# Fitting a minibinder to a bacterial HEPN domain

The starting design was a 69-residue minibinder that laid its second and third helices against a largely helical face of its target, a bacterial Apea-like HEPN domain-containing protein.

Target sequence: MPGNDPDVLAAELFKTFARFEYALKAAEFHKGEGAAEANWRRFAESVAASFEVPASEEFAQAIAYMLANPPKKQIVEGGVLGWNASAPQTDLQSDRVLIYVRRVRNNLFHGGKFNGRWFEPQRSAVLLQHSLTILNACLAASPAVSEAYHNEP

Starting binder sequence: QSAAAGFTLAELQEILDNNDDGGGELTFYVNMYIYFQDILERRDLSPEDAEFIREFLVELERMIEEARQ

From helix 2, the binder's Phe28, Met32 and Phe36 gathered around the target's Phe14. From helix 3, Phe52 and Phe56 covered the target's Ala11 and Lys15. Polar contacts bordered this greasy center: the binder's Tyr35 hydrogen-bonded to target Asp7, its Arg43 formed salt bridges with target Asp5 and Asp7, and its Glu55 paired with target Lys15.

All structures and binding changes described here are a computational model's predictions, not laboratory observations. A script chose the substitutions, applying each trial to the best design so far, called the current lead.

## The helix 3 aromatics

Trial 1 combined G22W and F52L. The binder's Gly22 sat in a loop with no lasting hold on the target, while Phe52 touched target Pro2, Ala11, Glu12 and Lys15. The variant ranked about level with the starting design, which stayed the current lead. Trp22 found no stable partner, and Leu52 kept the contacts with target Ala11 and Glu12. Leucine may have covered the part of this surface that mattered, although the two substitutions could have offset each other.

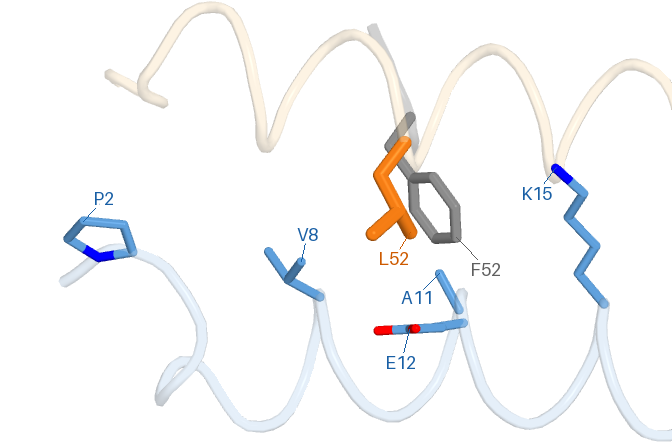
F52L is shown with the old side chain in gray, the new one in orange, and target residues Pro2, Val8, Ala11, Glu12 and Lys15 in blue. Throughout, dashed lines are the polar contacts of just the one model drawn; some don't hold up in repeat predictions, and the text doesn't count them.

One helical turn along, trial 2 made F56M, replacing a ring that rested against target Ala11, Phe14 and Lys15. It ranked lower and was dropped. The variant could not be placed reliably on the target, so its contacts were unknown. Methionine is hydrophobic too, but its slim, flexible chain was probably a poor replacement for a broad, rigid ring.

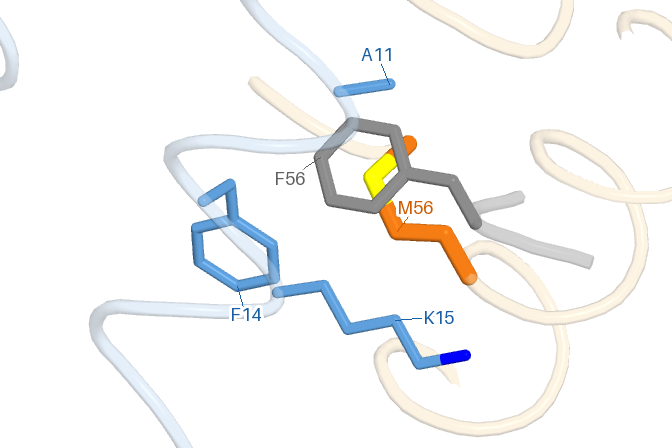
The F56M substitution is shown beside target Ala11, Phe14 and Lys15.

## Helix 2 and the loop beyond it

Trial 3 introduced N31K in helix 2, where the binder's Asn31 had hydrogen-bonded to the backbone of target Gly112. This design ranked higher and became the current lead. Lys31 made no consistent contact with the target, so the contacts did not explain the gain. One possibility is that lysine, which favors helices more than asparagine does, steadied helix 2.

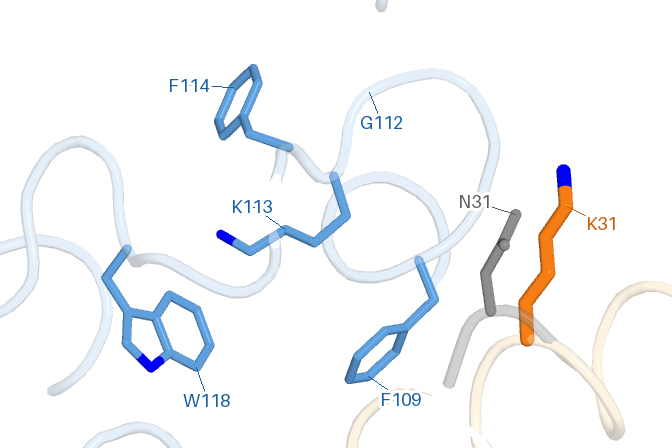
N31K appears with target Phe109, Gly112, Lys113, Phe114 and Trp118.

In trial 4, Y35F removed the hydroxyl from the binder's Tyr35, which both leaned on target Asp7 and hydrogen-bonded to it. The result ranked lower, and tyrosine stayed. Phe35 lay against target Phe14, Phe109 and Lys113 instead. Elsewhere, binder Phe36 reached target Phe14, binder Ile53 met target Ala11, and binder Glu59 paired with target Lys15, while Phe56 lost touch with that alanine. These additions apparently did not make up for a hydroxyl able to donate a hydrogen bond to the aspartate.

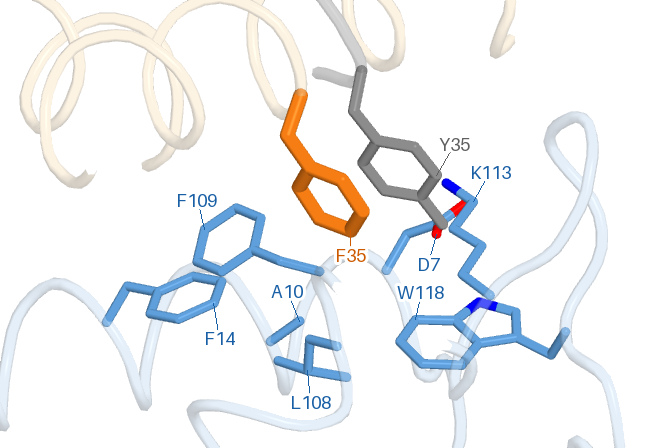
Y35F is drawn among target residues including Asp7, Phe14, Phe109 and Lys113.

Trial 5 paired F36I with R43I. The binder's Phe36 had covered target Asp7, Ala10 and Ala11, and Arg43, in the loop after helix 2, had bridged to target Asp5 and Asp7. The pair ranked far lower and was discarded, with no dependable binding arrangement predicted. Losing a positive charge beside the aspartates was a plausible cause, as was putting a beta-branched side chain in the helix, but the effects could not be separated.

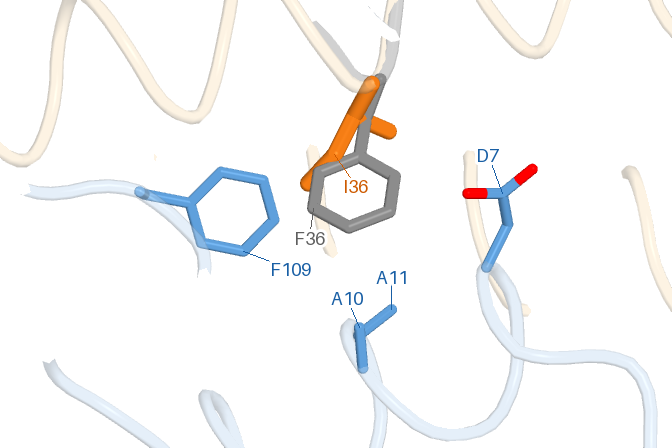
F36I is shown near target Asp7, Ala10, Ala11 and Phe109, with the variant laid onto the earlier design's pose.

Y35V and R43D came together in trial 6, changing the binder tyrosine that hydrogen-bonded to target Asp7 and the arginine that paired with target Asp5 and Asp7. The variant ranked lower than the current lead and was set aside. Its position on the target was uncertain. Valine's side chain cannot donate a hydrogen bond, and aspartate would be expected to repel the acidic patch, so either could have contributed.

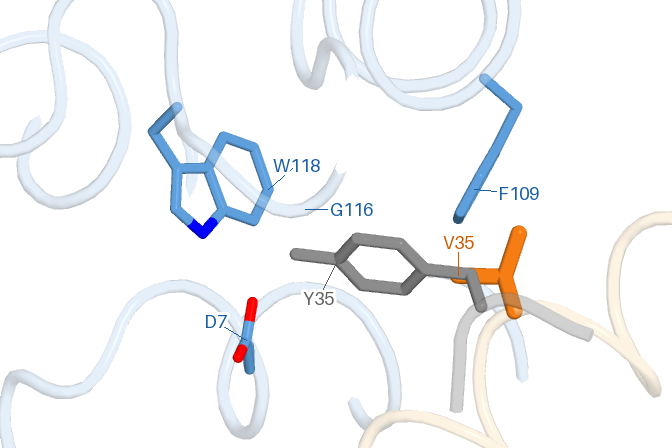
Y35V is pictured with target Asp7, Phe109, Gly116 and Trp118.

Trial 7 made L45I at a binder loop position that had no regular contact with the target. It ranked lower, so leucine was retained. Ile45 did not engage the target either, leaving no explanation in the contacts. Branching closer to the backbone may have disturbed the loop that carried Arg43.

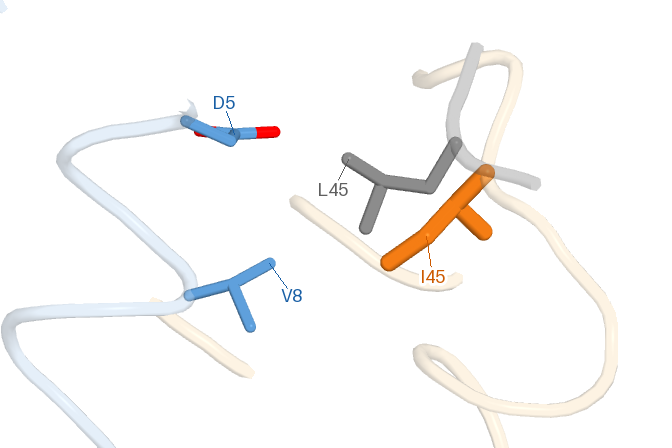
The L45I substitution is shown with target Asp5 and Val8.

## The middle of the interface and its acidic edge

Trial 8 changed neighboring turns of helix 2 with M32A and F36Y. The binder's Met32 had touched target Phe14 and Phe109, and its Phe36 had lain over target Asp7, Ala10 and Ala11. The combination ranked higher, and both substitutions joined N31K in the current lead.

Despite its size, Ala32 still reached both target phenylalanines. Tyr36 contacted target Asp7, Ala11 and Phe109 and hydrogen-bonded to the backbone of Asp7 and Ala11. The binder's Asp49 also came near the like charge of target Asp5. Alanine might have given the target's rings more room, or the new hydroxyl might have helped, but this trial alone could not say which.

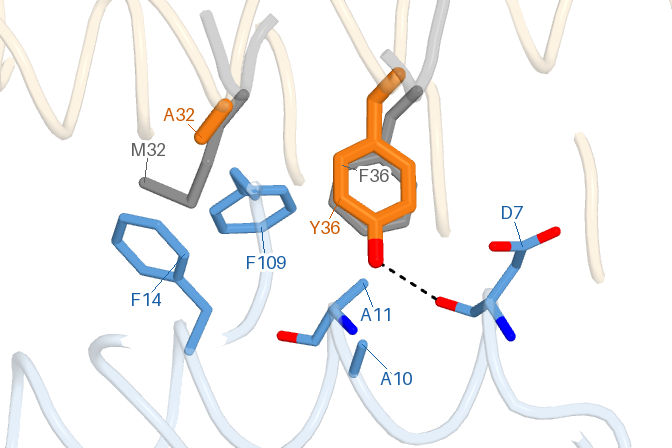
M32A and F36Y are drawn with target Asp7, Ala10, Ala11, Phe14 and Phe109.

Trial 9 combined R42H and D49E. The binder's Arg42, at the end of helix 2, had hydrogen-bonded to the backbone of target Asn115, while Asp49 in helix 3 touched target Val8 and sat near target Asp5. This variant ranked far lower and was not kept. His42 had no steady partner, and Glu49 lost the valine contact while remaining close to the aspartate. The design seemed to have given up useful contacts without relieving the repulsion, though neither substitution could be blamed alone.

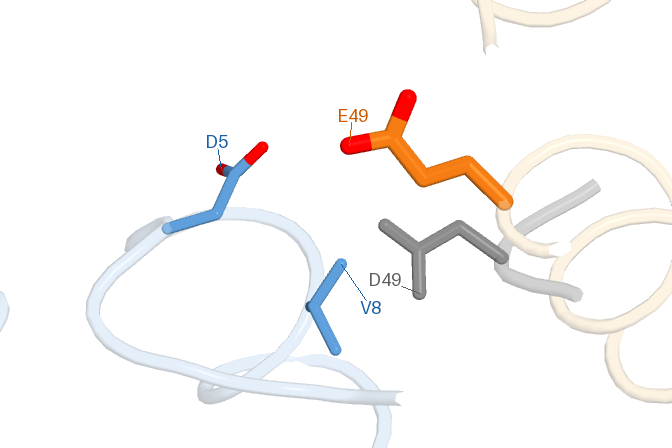
D49E appears alongside target Asp5 and Val8.

Trial 10 applied Y35F to the updated lead. Here the binder's Tyr35 touched target Asp7, Phe109 and Gly116, with hydrogen bonds to Asp7 and the Gly116 backbone. Phenylalanine again ranked lower and was rejected. The ring stayed against target Asp7 and Phe109, but the hydrogen bonds were gone. The same result in two backgrounds strengthened the case that the hydroxyl mattered.

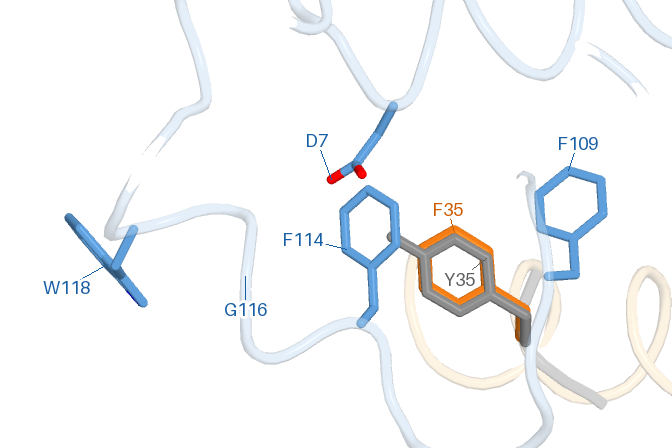
Y35F is shown with target Asp7, Phe109, Phe114, Gly116 and Trp118.

In trial 11, Y36F took the hydroxyl off the binder's Tyr36, which touched target Asp7, Ala11 and Phe109 and hydrogen-bonded to the target backbone. The ranking hardly moved, and the current lead kept its tyrosine. Phe36 settled against target Ala10, Ala11 and Phe109. Unlike the hydroxyl next door, this one appeared dispensable. Because the variant retained Ala32 while restoring the original Phe36, it also pointed to M32A as the likely source of the gain in trial 8.

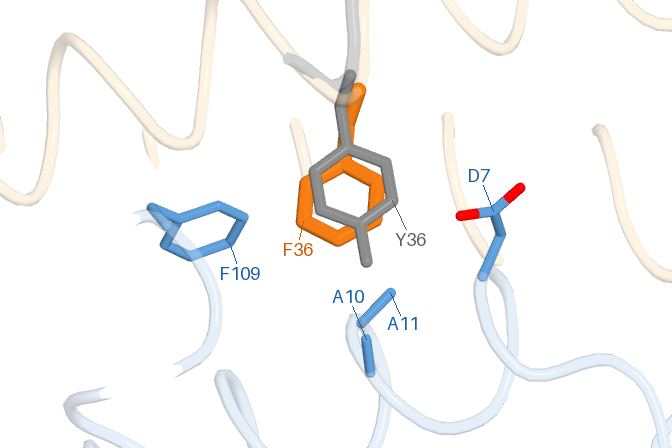
Y36F is pictured beside target Asp7, Ala10, Ala11 and Phe109.

## Helix 3 along the target's first helix

Trial 12 joined D49E to F56V. The binder's Asp49 had rested on target Val8 near Asp5, and its Phe56 had spanned target Ala11, Phe14 and Lys15. The design ranked lower, leaving the current lead in place. Both new residues kept their predecessors' neighbors, although binder Tyr35 lost contact with target Gly116. Valine can touch the same residues as phenylalanine while burying less surface, which may have been the cost, but D49E could also have contributed.

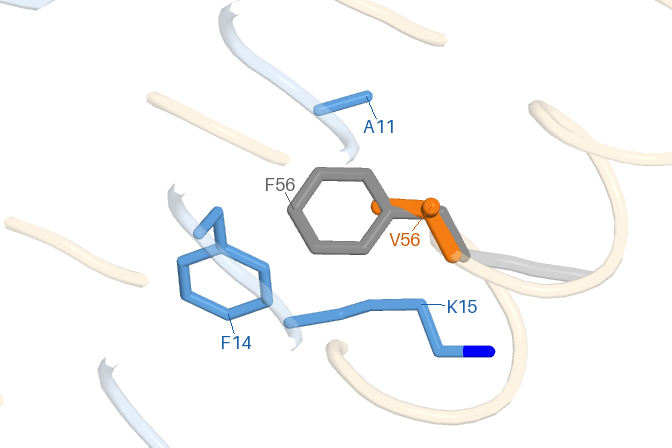
The F56V substitution is drawn with target Ala11, Phe14 and Lys15.

Trial 13 made I53V and F56R. The binder's Ile53 only grazed target Ala11, whereas Phe56 lay across target Ala11, Phe14 and Lys15. The pair ranked far lower and was dropped, and no trustworthy pose emerged. Arginine would bring a positive charge into a hydrophobic patch beside a lysine, making it the likelier culprit, though the trial did not isolate it.

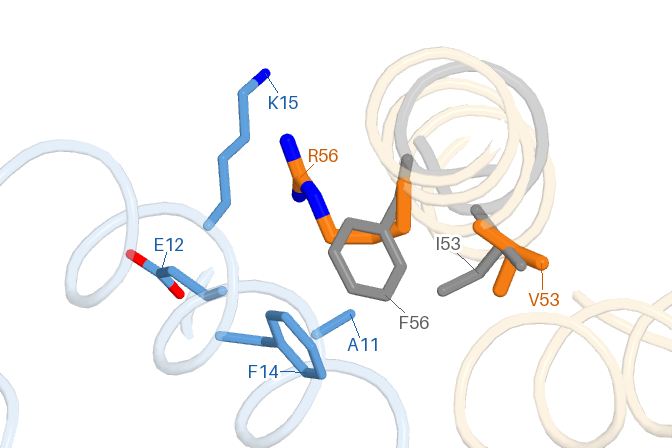
F56R and I53V are shown with target Ala11, Glu12, Phe14 and Lys15.

Trial 14 made F56M by itself, replacing the same ring over target Ala11, Phe14 and Lys15. In this background it ranked far lower, and Phe56 stayed. Met56 reached only the alanine, losing both the target's aromatic ring and its lysine. Every variant that replaced Phe56 had lost ground, consistent with a site that needed a wide, flat, nonpolar side chain.

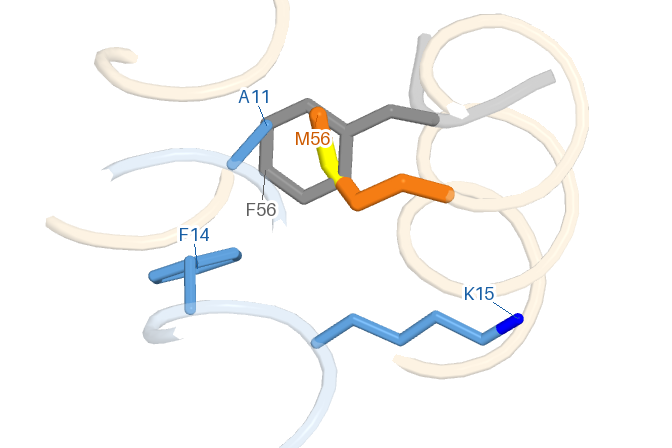
F56M appears next to target Ala11, Phe14 and Lys15.

In trial 15, F52I replaced the binder ring that now touched target Ala11 and Glu12. The variant ranked lower and was not carried forward. Ile52 held only the glutamate, and the binder shifted: its Tyr29 and Leu60 came away from target Phe14, and its Tyr36 from target Phe109. Since leucine had seemed tolerable here in trial 1, albeit in a different background, isoleucine's beta-branched shape may have mattered more than the loss of the ring.

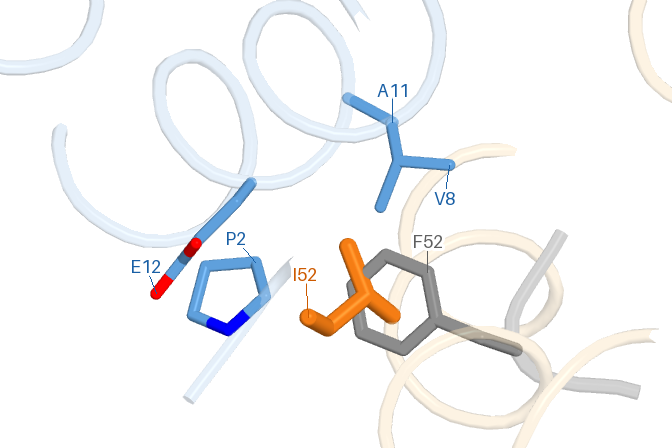
F52I is drawn with target Pro2, Val8, Ala11 and Glu12.

## Around the target's Ala11

Trial 16 introduced Y36L in helix 2. The binder's Tyr36 had contacted target Asp7, Ala11 and Phe109, with hydrogen bonds to the backbone of Asp7 and Ala11. Leucine ranked far higher, and this design became the current lead.

Leu36 nestled against target Ala11 and Phe14, and the binder moved into a new pose. Its Phe28 gained contacts with target Phe17 and Ala18, and its Glu25 formed a salt bridge with target Lys25. In exchange, binder Tyr29 left target Phe14, and binder Tyr35 no longer pressed against target Asp7 and Gly116. A smaller, helix-friendly side chain probably let helix 2 seat more fully, with benefits well beyond the substituted position.

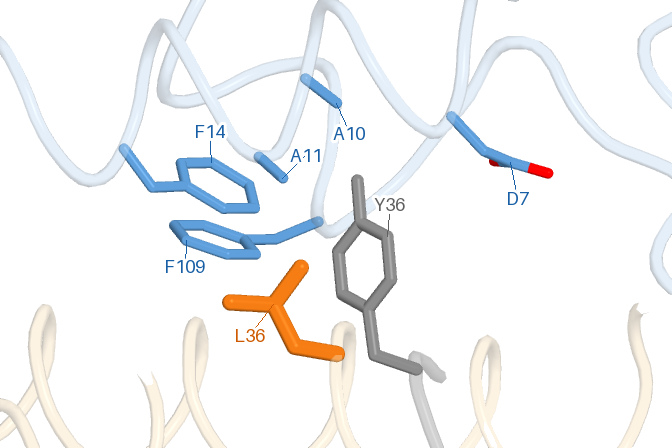
Y36L is shown among target Asp7, Ala10, Ala11, Phe14 and Phe109.

Trial 17 made I53L in helix 3, where the binder's Ile53 now sat against target Ala11. It ranked lower, so isoleucine remained. Leu53 touched the same alanine, and the contacts did not account for the difference. A subtle change in fit, at the interface or within the binder, was one possibility.

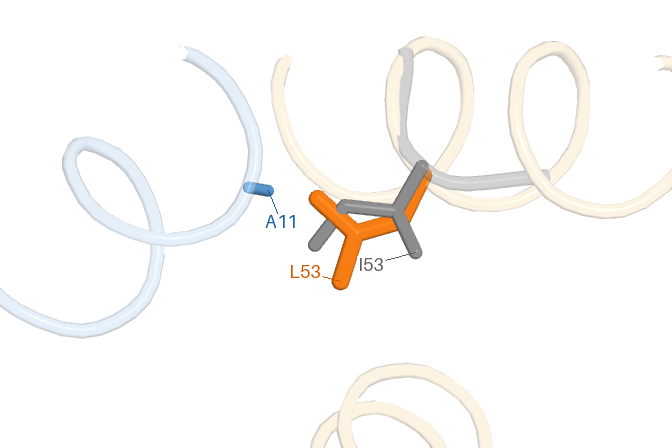
The I53L substitution is pictured with target Ala11.

## The whole interface

The best design overall came from trial 16 and ranked far higher than the start. It carried N31K, M32A and F36L, the last reached by way of tyrosine.

Final binder sequence: QSAAAGFTLAELQEILDNNDDGGGELTFYVKAYIYLQDILERRDLSPEDAEFIREFLVELERMIEEARQ

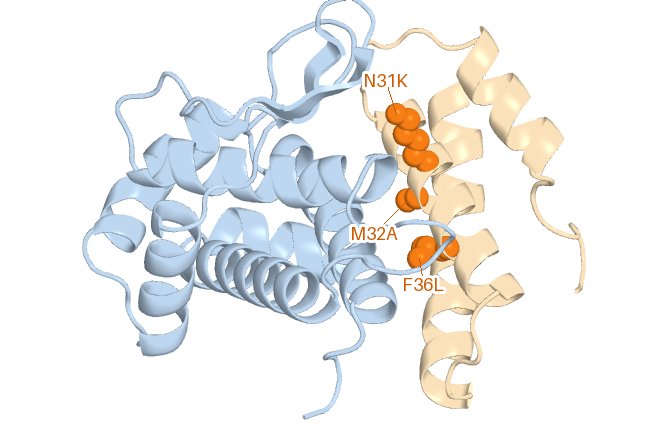
The final complex is shown with the target in pale blue, the binder in pale orange, and the side chains that differ from the start as orange spheres.

In this confidently predicted interface, the binder's Phe28, Ala32, Tyr35, Leu36 and Phe56 surrounded target Phe14, while its Leu36, Phe52 and Ile53 covered target Ala11. Binder Lys31 now rested on target Phe109. Salt bridges lined the edges, linking binder Glu25 to target Lys25, binder Arg43 to target Asp5 and Asp7, binder Glu59 to target Lys15 and Arg19, and binder Arg62 to target Glu152.

For a binder to this surface, the predictions favored compact nonpolar side chains in the middle of helix 2, with alanine at 32 and especially leucine at 36, and lysine over asparagine at 31. They favored tyrosine at 35, which ended up hydrogen-bonded to target Asp7 and Lys113, and a full phenylalanine ring at 56. Position 52 suited phenylalanine or possibly leucine, and 53 suited isoleucine. Phe28 made broad contact but was never varied.

The predictions also leaned toward keeping the binder's Arg42, Arg43 and Asp49, although these were changed only in paired substitutions. They argued against removing the hydroxyl at 35, putting a smaller, more flexible or charged residue at 56, and treating leucine and isoleucine as interchangeable, even at loop position 45, which had no steady contact with the target.